# An antibody against the sulfur carrier subunit of molybdopterin synthase

Let's begin with a cysteine. It sits at the end of a strand, between loops crowded with acidic side chains and a hydrophobic patch of sheet. It belongs to our target, the molybdopterin synthase sulfur carrier subunit from Halobacteriales.

Here is the target: MTVEWRLFADLAERAGQRRVSVRVEPTATVGDALAALFEACPALRERGLDDDSSAVRDSVTVLCDGDPAATDDPVDDADELALLPPASGG

And here is our starting antibody Fv: VH: QVQLVQSGAEVKKPGASVKVSCKAFGYTFTNYYIHWVRQAPGQGLEWVGWINPKSGKTNYAQKFQGRVTMTRDTSISTAYMELSRLRSDDTAVYYCARSKGDSATFAIWGQGTMVTVSS VL: DIQMTQSPSSVSASVGDRVTIACRASESIDDLFNWYQQRPGKAPQLLIYATSILKSGVPSRFSGSGSGTDFTLTINSLQPEDFATYYCQQYHNGRATFGGGTKLEIK

A model of the two together, with the target as the first chain:
Amino acid sequence: MTVEWRLFADLAERAGQRRVSVRVEPTATVGDALAALFEACPALRERGLDDDSSAVRDSVTVLCDGDPAATDDPVDDADELALLPPASGG
Amino acid sequence: QVQLVQSGAEVKKPGASVKVSCKAFGYTFTNYYIHWVRQAPGQGLEWVGWINPKSGKTNYAQKFQGRVTMTRDTSISTAYMELSRLRSDDTAVYYCARSKGDSATFAIWGQGTMVTVSS
Amino acid sequence: DIQMTQSPSSVSASVGDRVTIACRASESIDDLFNWYQQRPGKAPQLLIYATSILKSGVPSRFSGSGSGTDFTLTINSLQPEDFATYYCQQYHNGRATFGGGTKLEIK
Repeated sequence: MTVEWRLFADLAERAGQRRVSVRVEPTATVGDALAALFEACPALRERGLDDDSSAVRDSVTVLCDGDPAATDDPVDDADELALLPPASGG
Repeated sequence: QVQLVQSGAEVKKPGASVKVSCKAFGYTFTNYYIHWVRQAPGQGLEWVGWINPKSGKTNYAQKFQGRVTMTRDTSISTAYMELSRLRSDDTAVYYCARSKGDSATFAIWGQGTMVTVSS
Repeated sequence: DIQMTQSPSSVSASVGDRVTIACRASESIDDLFNWYQQRPGKAPQLLIYATSILKSGVPSRFSGSGSGTDFTLTINSLQPEDFATYYCQQYHNGRATFGGGTKLEIK
């Protein structure tokens, strides 16, 4: 299935685009969709991941259909995924 | 096509109960919370509560605690809201809506079910 | 519980006008703040989430802003399809709360 990431602020600038479509398995999680995003846009990887792990940095926020999402949360092709910096308090 | 389809309009007398259904289509029912929101004629939106269909866990607005029961049947992808001891001021359109977690951002809504409570 | 005060309760405006709708929370809240549009006889539709993010398909004439206790929805250059009722909504302490609504009518 195909899911679309919306990128904001410096994340959009680094990727060179505001929207990135990625292909994932039908049983994908948010974490799988993030991995696909970082593969499609390697410039985001250093901004979005810890140096010593593939864990998402606390300086980015993932929303799924407007709600905060954990990496283990499932996704489907109806979900709107957003990756944001946390510049405006939560 | 993701959608939520609700049961038809209900007319009840004061003191009765009503059970409204919300059937999910086009997605994995247990992956999303179902919230219930009501709207009295000419009035604003009022949150009633949520159910997590995976666990059956619920959370109700304090106003409805003790009168509302939310359930689900995962085999038919359907959520239910039952409101007991009905009063005339329970007359409203009752909506279901889904959210990813217990956070309440509602991108998908049911069409609404009119419940009328009159003598 | 958090109370949401939405103002104005109604506004009369013309096509092309700029309209601003405000919501105030009784306590400081985070930016998990949403706006909905509701046309007569229809379910509400998500317009803006996370204070300022337009839901996909929402025209760019809509914008949202705010922080803490004060949030606004702005519609630049009203179109005929924008005459509807608008609701703010927040989530706090496991509960959702809606503002009282703003009915936007054609002048």

All structures and effects on binding are computed, and none has been tested at the bench. I'll mark the antibody's heavy and light chain residues HC and LC, numbered sequentially along each chain, and leave target residues unprefixed. Each mutant is compared with the parent sequence, meaning the best design so far.

## The base of the third heavy loop

We start with HC Arg98→Ser and LC Asp30→Glu. For this pair, predicted binding is lower. HC Arg98 forms salt bridges with Asp65 and Asp79, while LC Asp30 has no lasting contact. Losing a positive charge beside acidic loops is a plausible cause, but the changes come together and the mutant cannot be placed reliably. We keep neither.

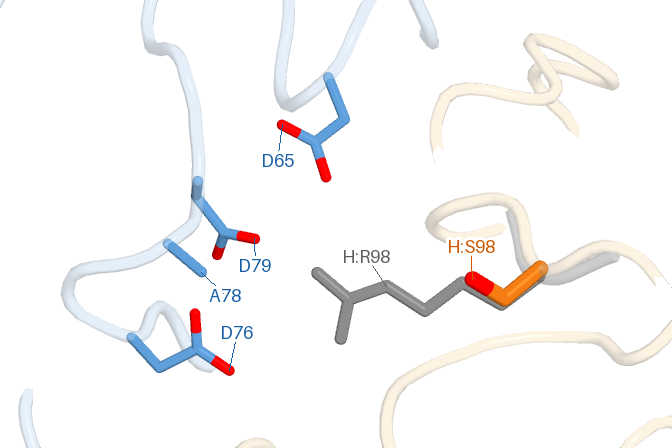
HC Arg98→Ser is overlaid on the parent pose near Asp65, Asp76 and Asp79, with the old side chain gray, the new one orange and target residues blue. Each close-up shows one of several predicted models, with close polar atoms joined by dashes; only those that persist from model to model count as bonds in the text.

## The first light loop

Next comes LC Asp31→Tyr. Against the parent sequence, it likely wins on predicted binding, by a wide margin. The aspartate has no regular partner, whereas the tyrosine grazes Thr61, Leu63 and Pro68. Such light contact hardly explains so large a gain, so removing a negative charge near an acidic target may also help. We carry this change forward.

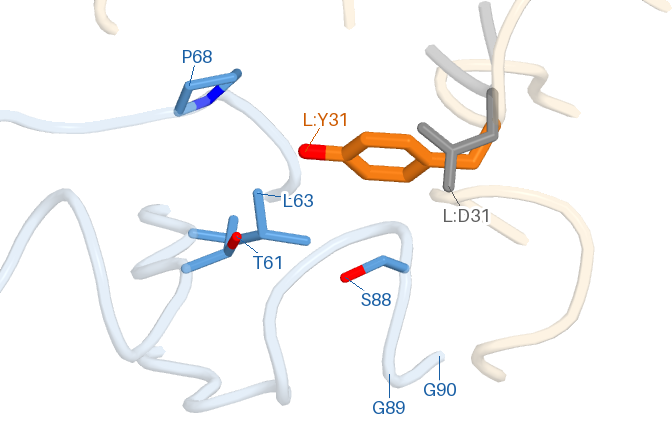
LC Asp31→Tyr is shown with Thr61, Leu63, Pro68 and the target's tail, Ser88 to Gly90.

## The heavy loops and the acidic stretch

If we make HC Ser103→Pro, binding is expected to be far poorer. The serine, in the third heavy loop, rests against Asp67, and the mutant finds no convincing placement. Proline restricts the backbone and removes its amide hydrogen, which may spoil the loop's shape. The serine stays.

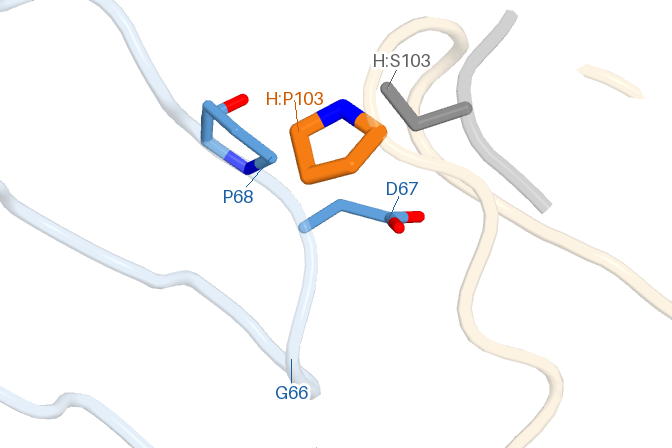
HC Ser103→Pro is overlaid on the parent pose beside Gly66, Asp67 and Pro68.

Now take HC Asn31→His with HC Phe106→Leu. In terms of modeled binding, they make the antibody superior to the parent sequence. In the first heavy loop, the asparagine lies against Pro74. Histidine keeps that contact and also reaches Asp76 with a hydrogen bond. HC Lys100 gains a salt bridge to Asp76, though HC Tyr32 loses its hydrogen bond there and HC Arg98 its bridge to Asp65. Neither side chain at HC position 106 holds the target, but an indirect effect is possible. Both changes go forward.

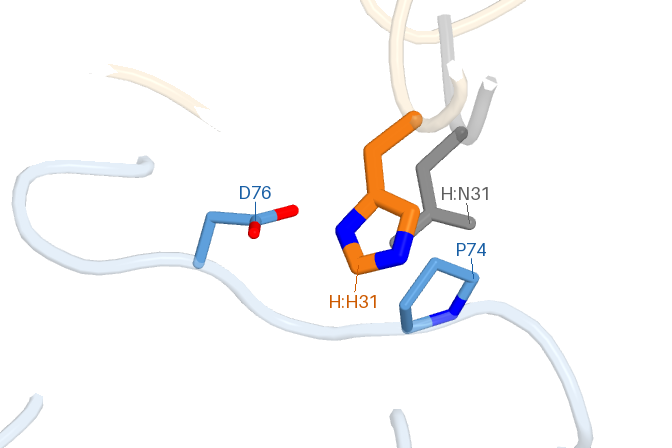
HC Asn31→His is shown with Pro74 and Asp76.

For HC Tyr32→Trp with HC Gly101→Asp, predicted binding is much lower. Tryptophan lies across Cys64, Asp65 and Asp79 but lacks the tyrosine's hydrogen bond to Asp79. The new aspartate keeps glycine's backbone bond to Asp67 while bringing a negative charge to an acidic loop. HC Lys100 also loses its bridge to Asp76. Either change could be responsible, and we drop both.

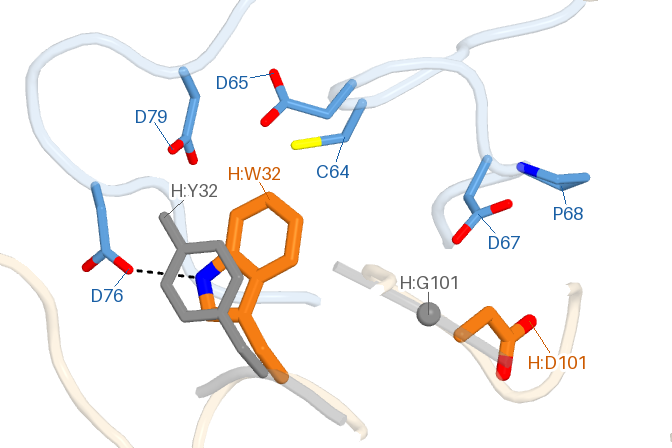
HC Tyr32→Trp and HC Gly101→Asp are shown with Cys64, Asp65, Asp67, Asp76 and Asp79.

Against the parent sequence, HC Ser103→Ala likely ties on computed binding. In this parent, the serine hydrogen bonds to Asp67 through both backbone and side chain. Alanine simply leans on Asp67, while the backbone of HC Thr105 picks up a bond to it, perhaps compensating. LC Lys55 also loses its salt bridge to Glu80. The hydroxyl looks dispensable, but without a gain we keep serine.

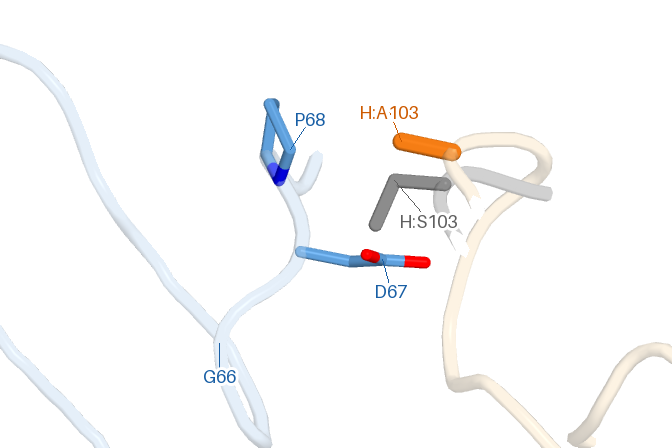
HC Ser103→Ala is shown with Gly66, Asp67 and Pro68.

## The first and second light loops

If we combine LC Tyr31→Ser and LC Lys55→Gln, binding is expected to be far poorer. The parent's tyrosine now sits against Thr61, Leu63 and Ala87, and its lysine pairs with Glu80. Neither replacement maintains a contact, and the antibody docks differently. The cost may come from the missing ring, the missing charge or both. We keep the parent sequence.

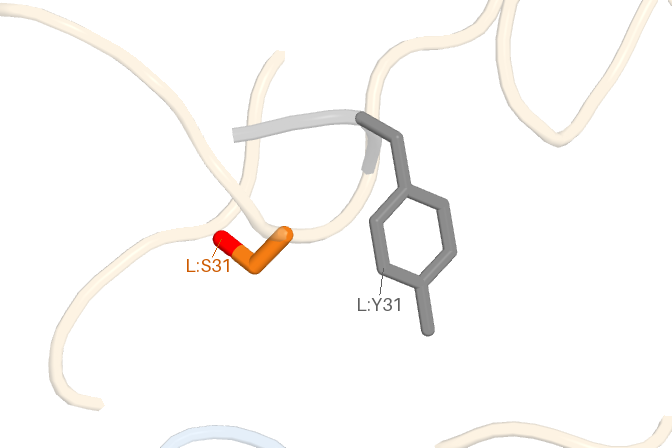
LC Tyr31→Ser is shown with the parent overlaid on the new pose, with no target residue near enough to draw.

## Around Cys64 and Pro74

In terms of predicted binding, HC Ser99→His with HC Lys100→Arg makes the antibody far inferior to the parent sequence. Where serine only brushes Asp67, histidine hydrogen bonds to Asp65 and Asp67. Arginine stays against Cys64 but pairs with Asp73, giving up lysine's salt bridges to Asp76 and Asp79. The antibody shifts, and HC His31 lets go of Asp76. Apparently the position of the charge matters, or the bulkier histidine displaces the loop. Neither change is kept.

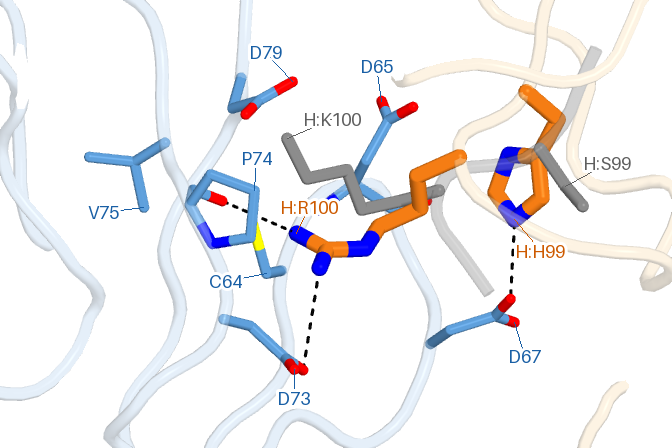
HC Ser99→His and HC Lys100→Arg are shown with Cys64, Asp65, Asp67, Asp73, Pro74 and Asp79.

For HC His31→Leu alone, computed binding is lower. Leucine still meets Pro74 but cannot supply histidine's hydrogen bond to Asp76. HC Tyr32 loses its contact with that aspartate too, and HC Lys100 its salt bridge. I infer that histidine helps organize a polar network around Asp76, and it stays.

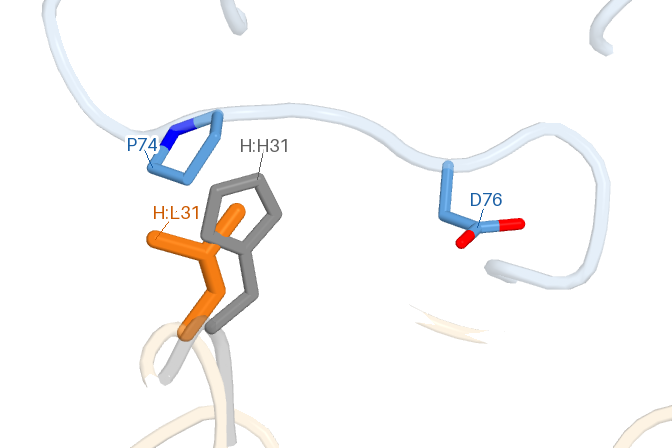
HC His31→Leu is shown with Pro74 and Asp76.

## The third heavy loop and the light loops

Against the parent sequence, HC Lys100→Arg with LC Lys55→Glu likely loses heavily on predicted binding. The heavy chain lysine bridges to Asp76 and Asp79, and the light chain lysine to Glu80. We have no trustworthy structure of the mutant complex, but glutamate facing Glu80 should be repelled, and arginine may again fit poorly. We discard both.

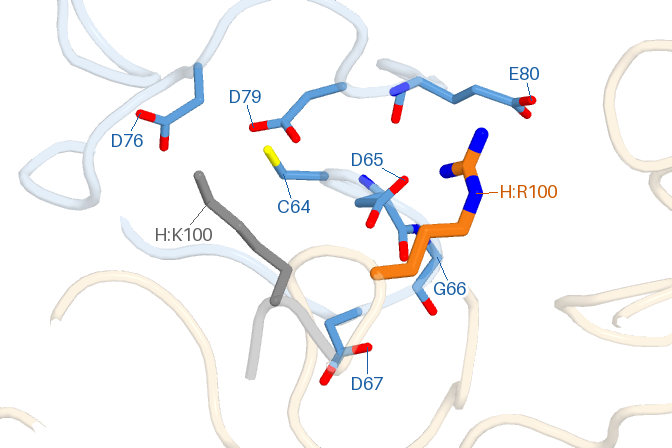
HC Lys100→Arg is overlaid on the parent pose near Cys64, Asp65, Asp67, Asp76 and Asp79.

If we make HC Lys100→Tyr and LC Ile53→Met, modeled binding is likely to be much poorer. Tyrosine cannot replace lysine's salt bridges, and flexible methionine may sit less snugly than isoleucine against Phe8 and Leu84. The mutant's placement is too uncertain to check either idea. The parent sequence stands.

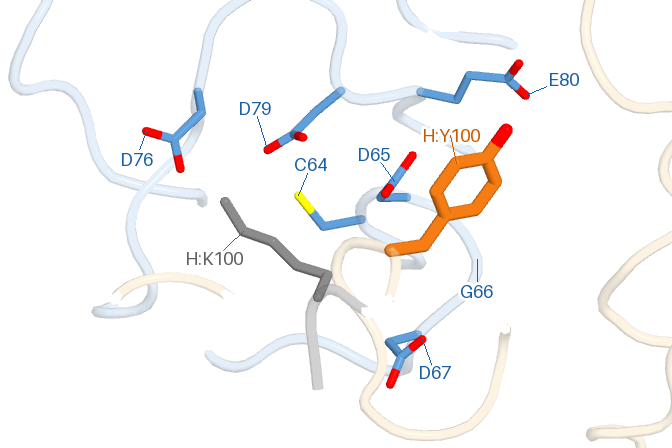
HC Lys100→Tyr is overlaid on the parent pose near Cys64, Asp65, Asp67, Asp76 and Asp79.

In terms of computed binding, LC Tyr31→Ser on its own makes the antibody inferior to the parent sequence. Serine loses the ring's contacts with Thr61, Leu63 and Ala87, and across the interface HC Lys100 loses its bridge to Asp76. Since serine is also neutral, tyrosine seems to offer more than removal of the original charge, and we retain it. The loss is smaller than when LC Lys55→Gln comes along, suggesting that this lysine contributes too.

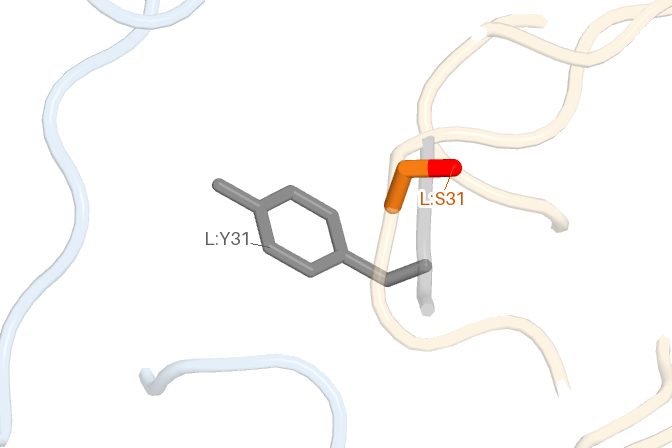
LC Tyr31→Ser is shown with the parent overlaid on this mutant's pose, with no target residue in drawing range.

## The heavy loop and light framework around Gly66

For HC Ser103→Met with LC Tyr49→Asn, predicted binding is far lower. Methionine trades serine's hydrogen bonds to Asp67 for contact with Pro68. The framework tyrosine lies against Leu63 and Gly66 and hydrogen bonds to Glu80. The shorter asparagine bonds to the backbone of Gly66 but reaches neither Leu63 nor Glu80. That lost reach may be costly, though methionine could share the blame. Neither goes forward.

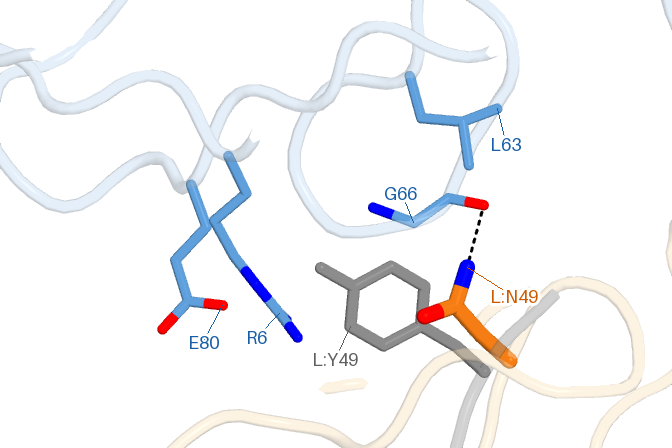
LC Tyr49→Asn is shown with Arg6, Leu63, Gly66 and Glu80.

Against the parent sequence, HC Gly101→Arg with LC Tyr49→Thr likely loses by a wide margin on modeled binding. Arginine keeps the backbone bond to Asp67, adds contact with Pro68 and Ala69, and bridges to Asp73. Threonine, like asparagine, holds only Gly66, and HC Lys100 loses its bridge to Asp76. The missing tyrosine is a common thread, but this loop may also need its glycine. We keep both originals.

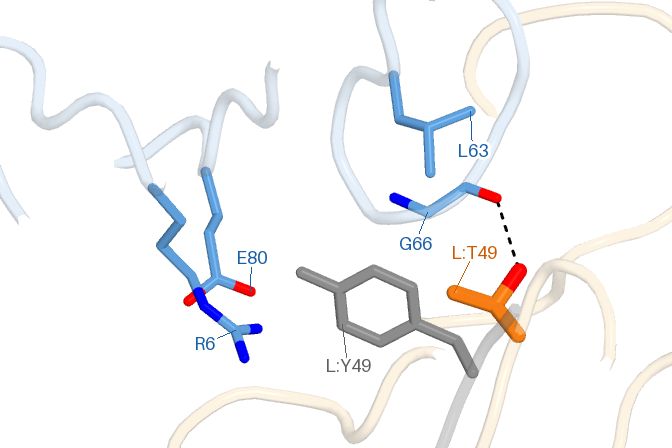
LC Tyr49→Thr is shown with Arg6, Leu63, Gly66 and Glu80.

If we make HC Ala107→Gly, binding is expected to be comparable. Alanine, near the end of the third heavy loop, only skims Asp65, and glycine makes no lasting contact. The methyl group seems to contribute little, and the parent sequence is unchanged.

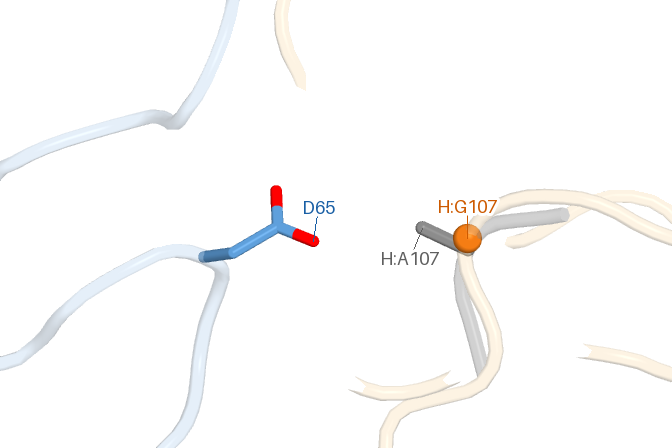
HC Ala107→Gly is shown with Asp65.

## The whole interface

Our best design carries LC Asp31→Tyr, HC Asn31→His and HC Phe106→Leu. It is predicted to bind far better than the start, with moderate confidence in the modeled interface.

Here is its sequence: VH: QVQLVQSGAEVKKPGASVKVSCKAFGYTFTHYYIHWVRQAPGQGLEWVGWINPKSGKTNYAQKFQGRVTMTRDTSISTAYMELSRLRSDDTAVYYCARSKGDSATLAIWGQGTMVTVSS VL: DIQMTQSPSSVSASVGDRVTIACRASESIDYLFNWYQQRPGKAPQLLIYATSILKSGVPSRFSGSGSGTDFTLTINSLQPEDFATYYCQQYHNGRATFGGGTKLEIK

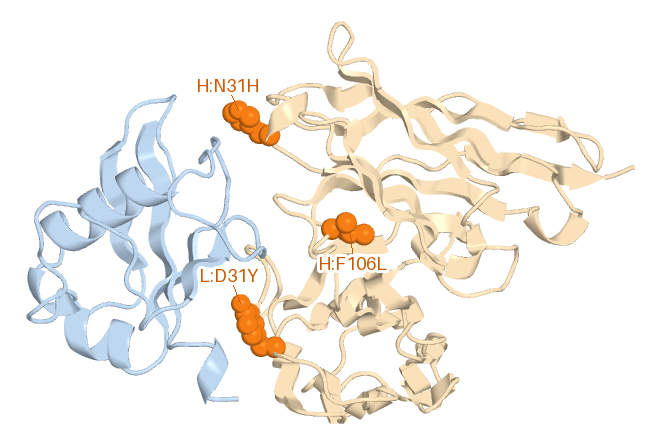
The final complex shows the target in pale blue and the antibody in pale orange, with side chains that differ from the start as orange spheres.

So what does this target want? At the acidic loops, the predictions favor positive charge and hydrogen bond donors. HC Lys100 lies against our cysteine, Cys64, and bridges to Asp76 and Asp79, supported by HC His31 and HC Tyr32. The backbone of HC residues 101 to 103 holds Asp67.

Along the strands, they favor aromatic and hydrophobic side chains: LC Tyr31 and LC Tyr49 around Leu63, and LC Ile53 against Phe8 and Leu84, with positive LC Lys55 beside Glu80. The evidence is cleanest for LC Tyr31 and HC His31, each of which is tested alone.

The predictions tolerate alanine at HC position 103 and glycine at HC position 107. They argue against proline at HC position 103 and, from paired changes only, against shrinking LC Tyr49, adding acids opposite acids, removing HC Arg98, or replacing HC Lys100, even with arginine.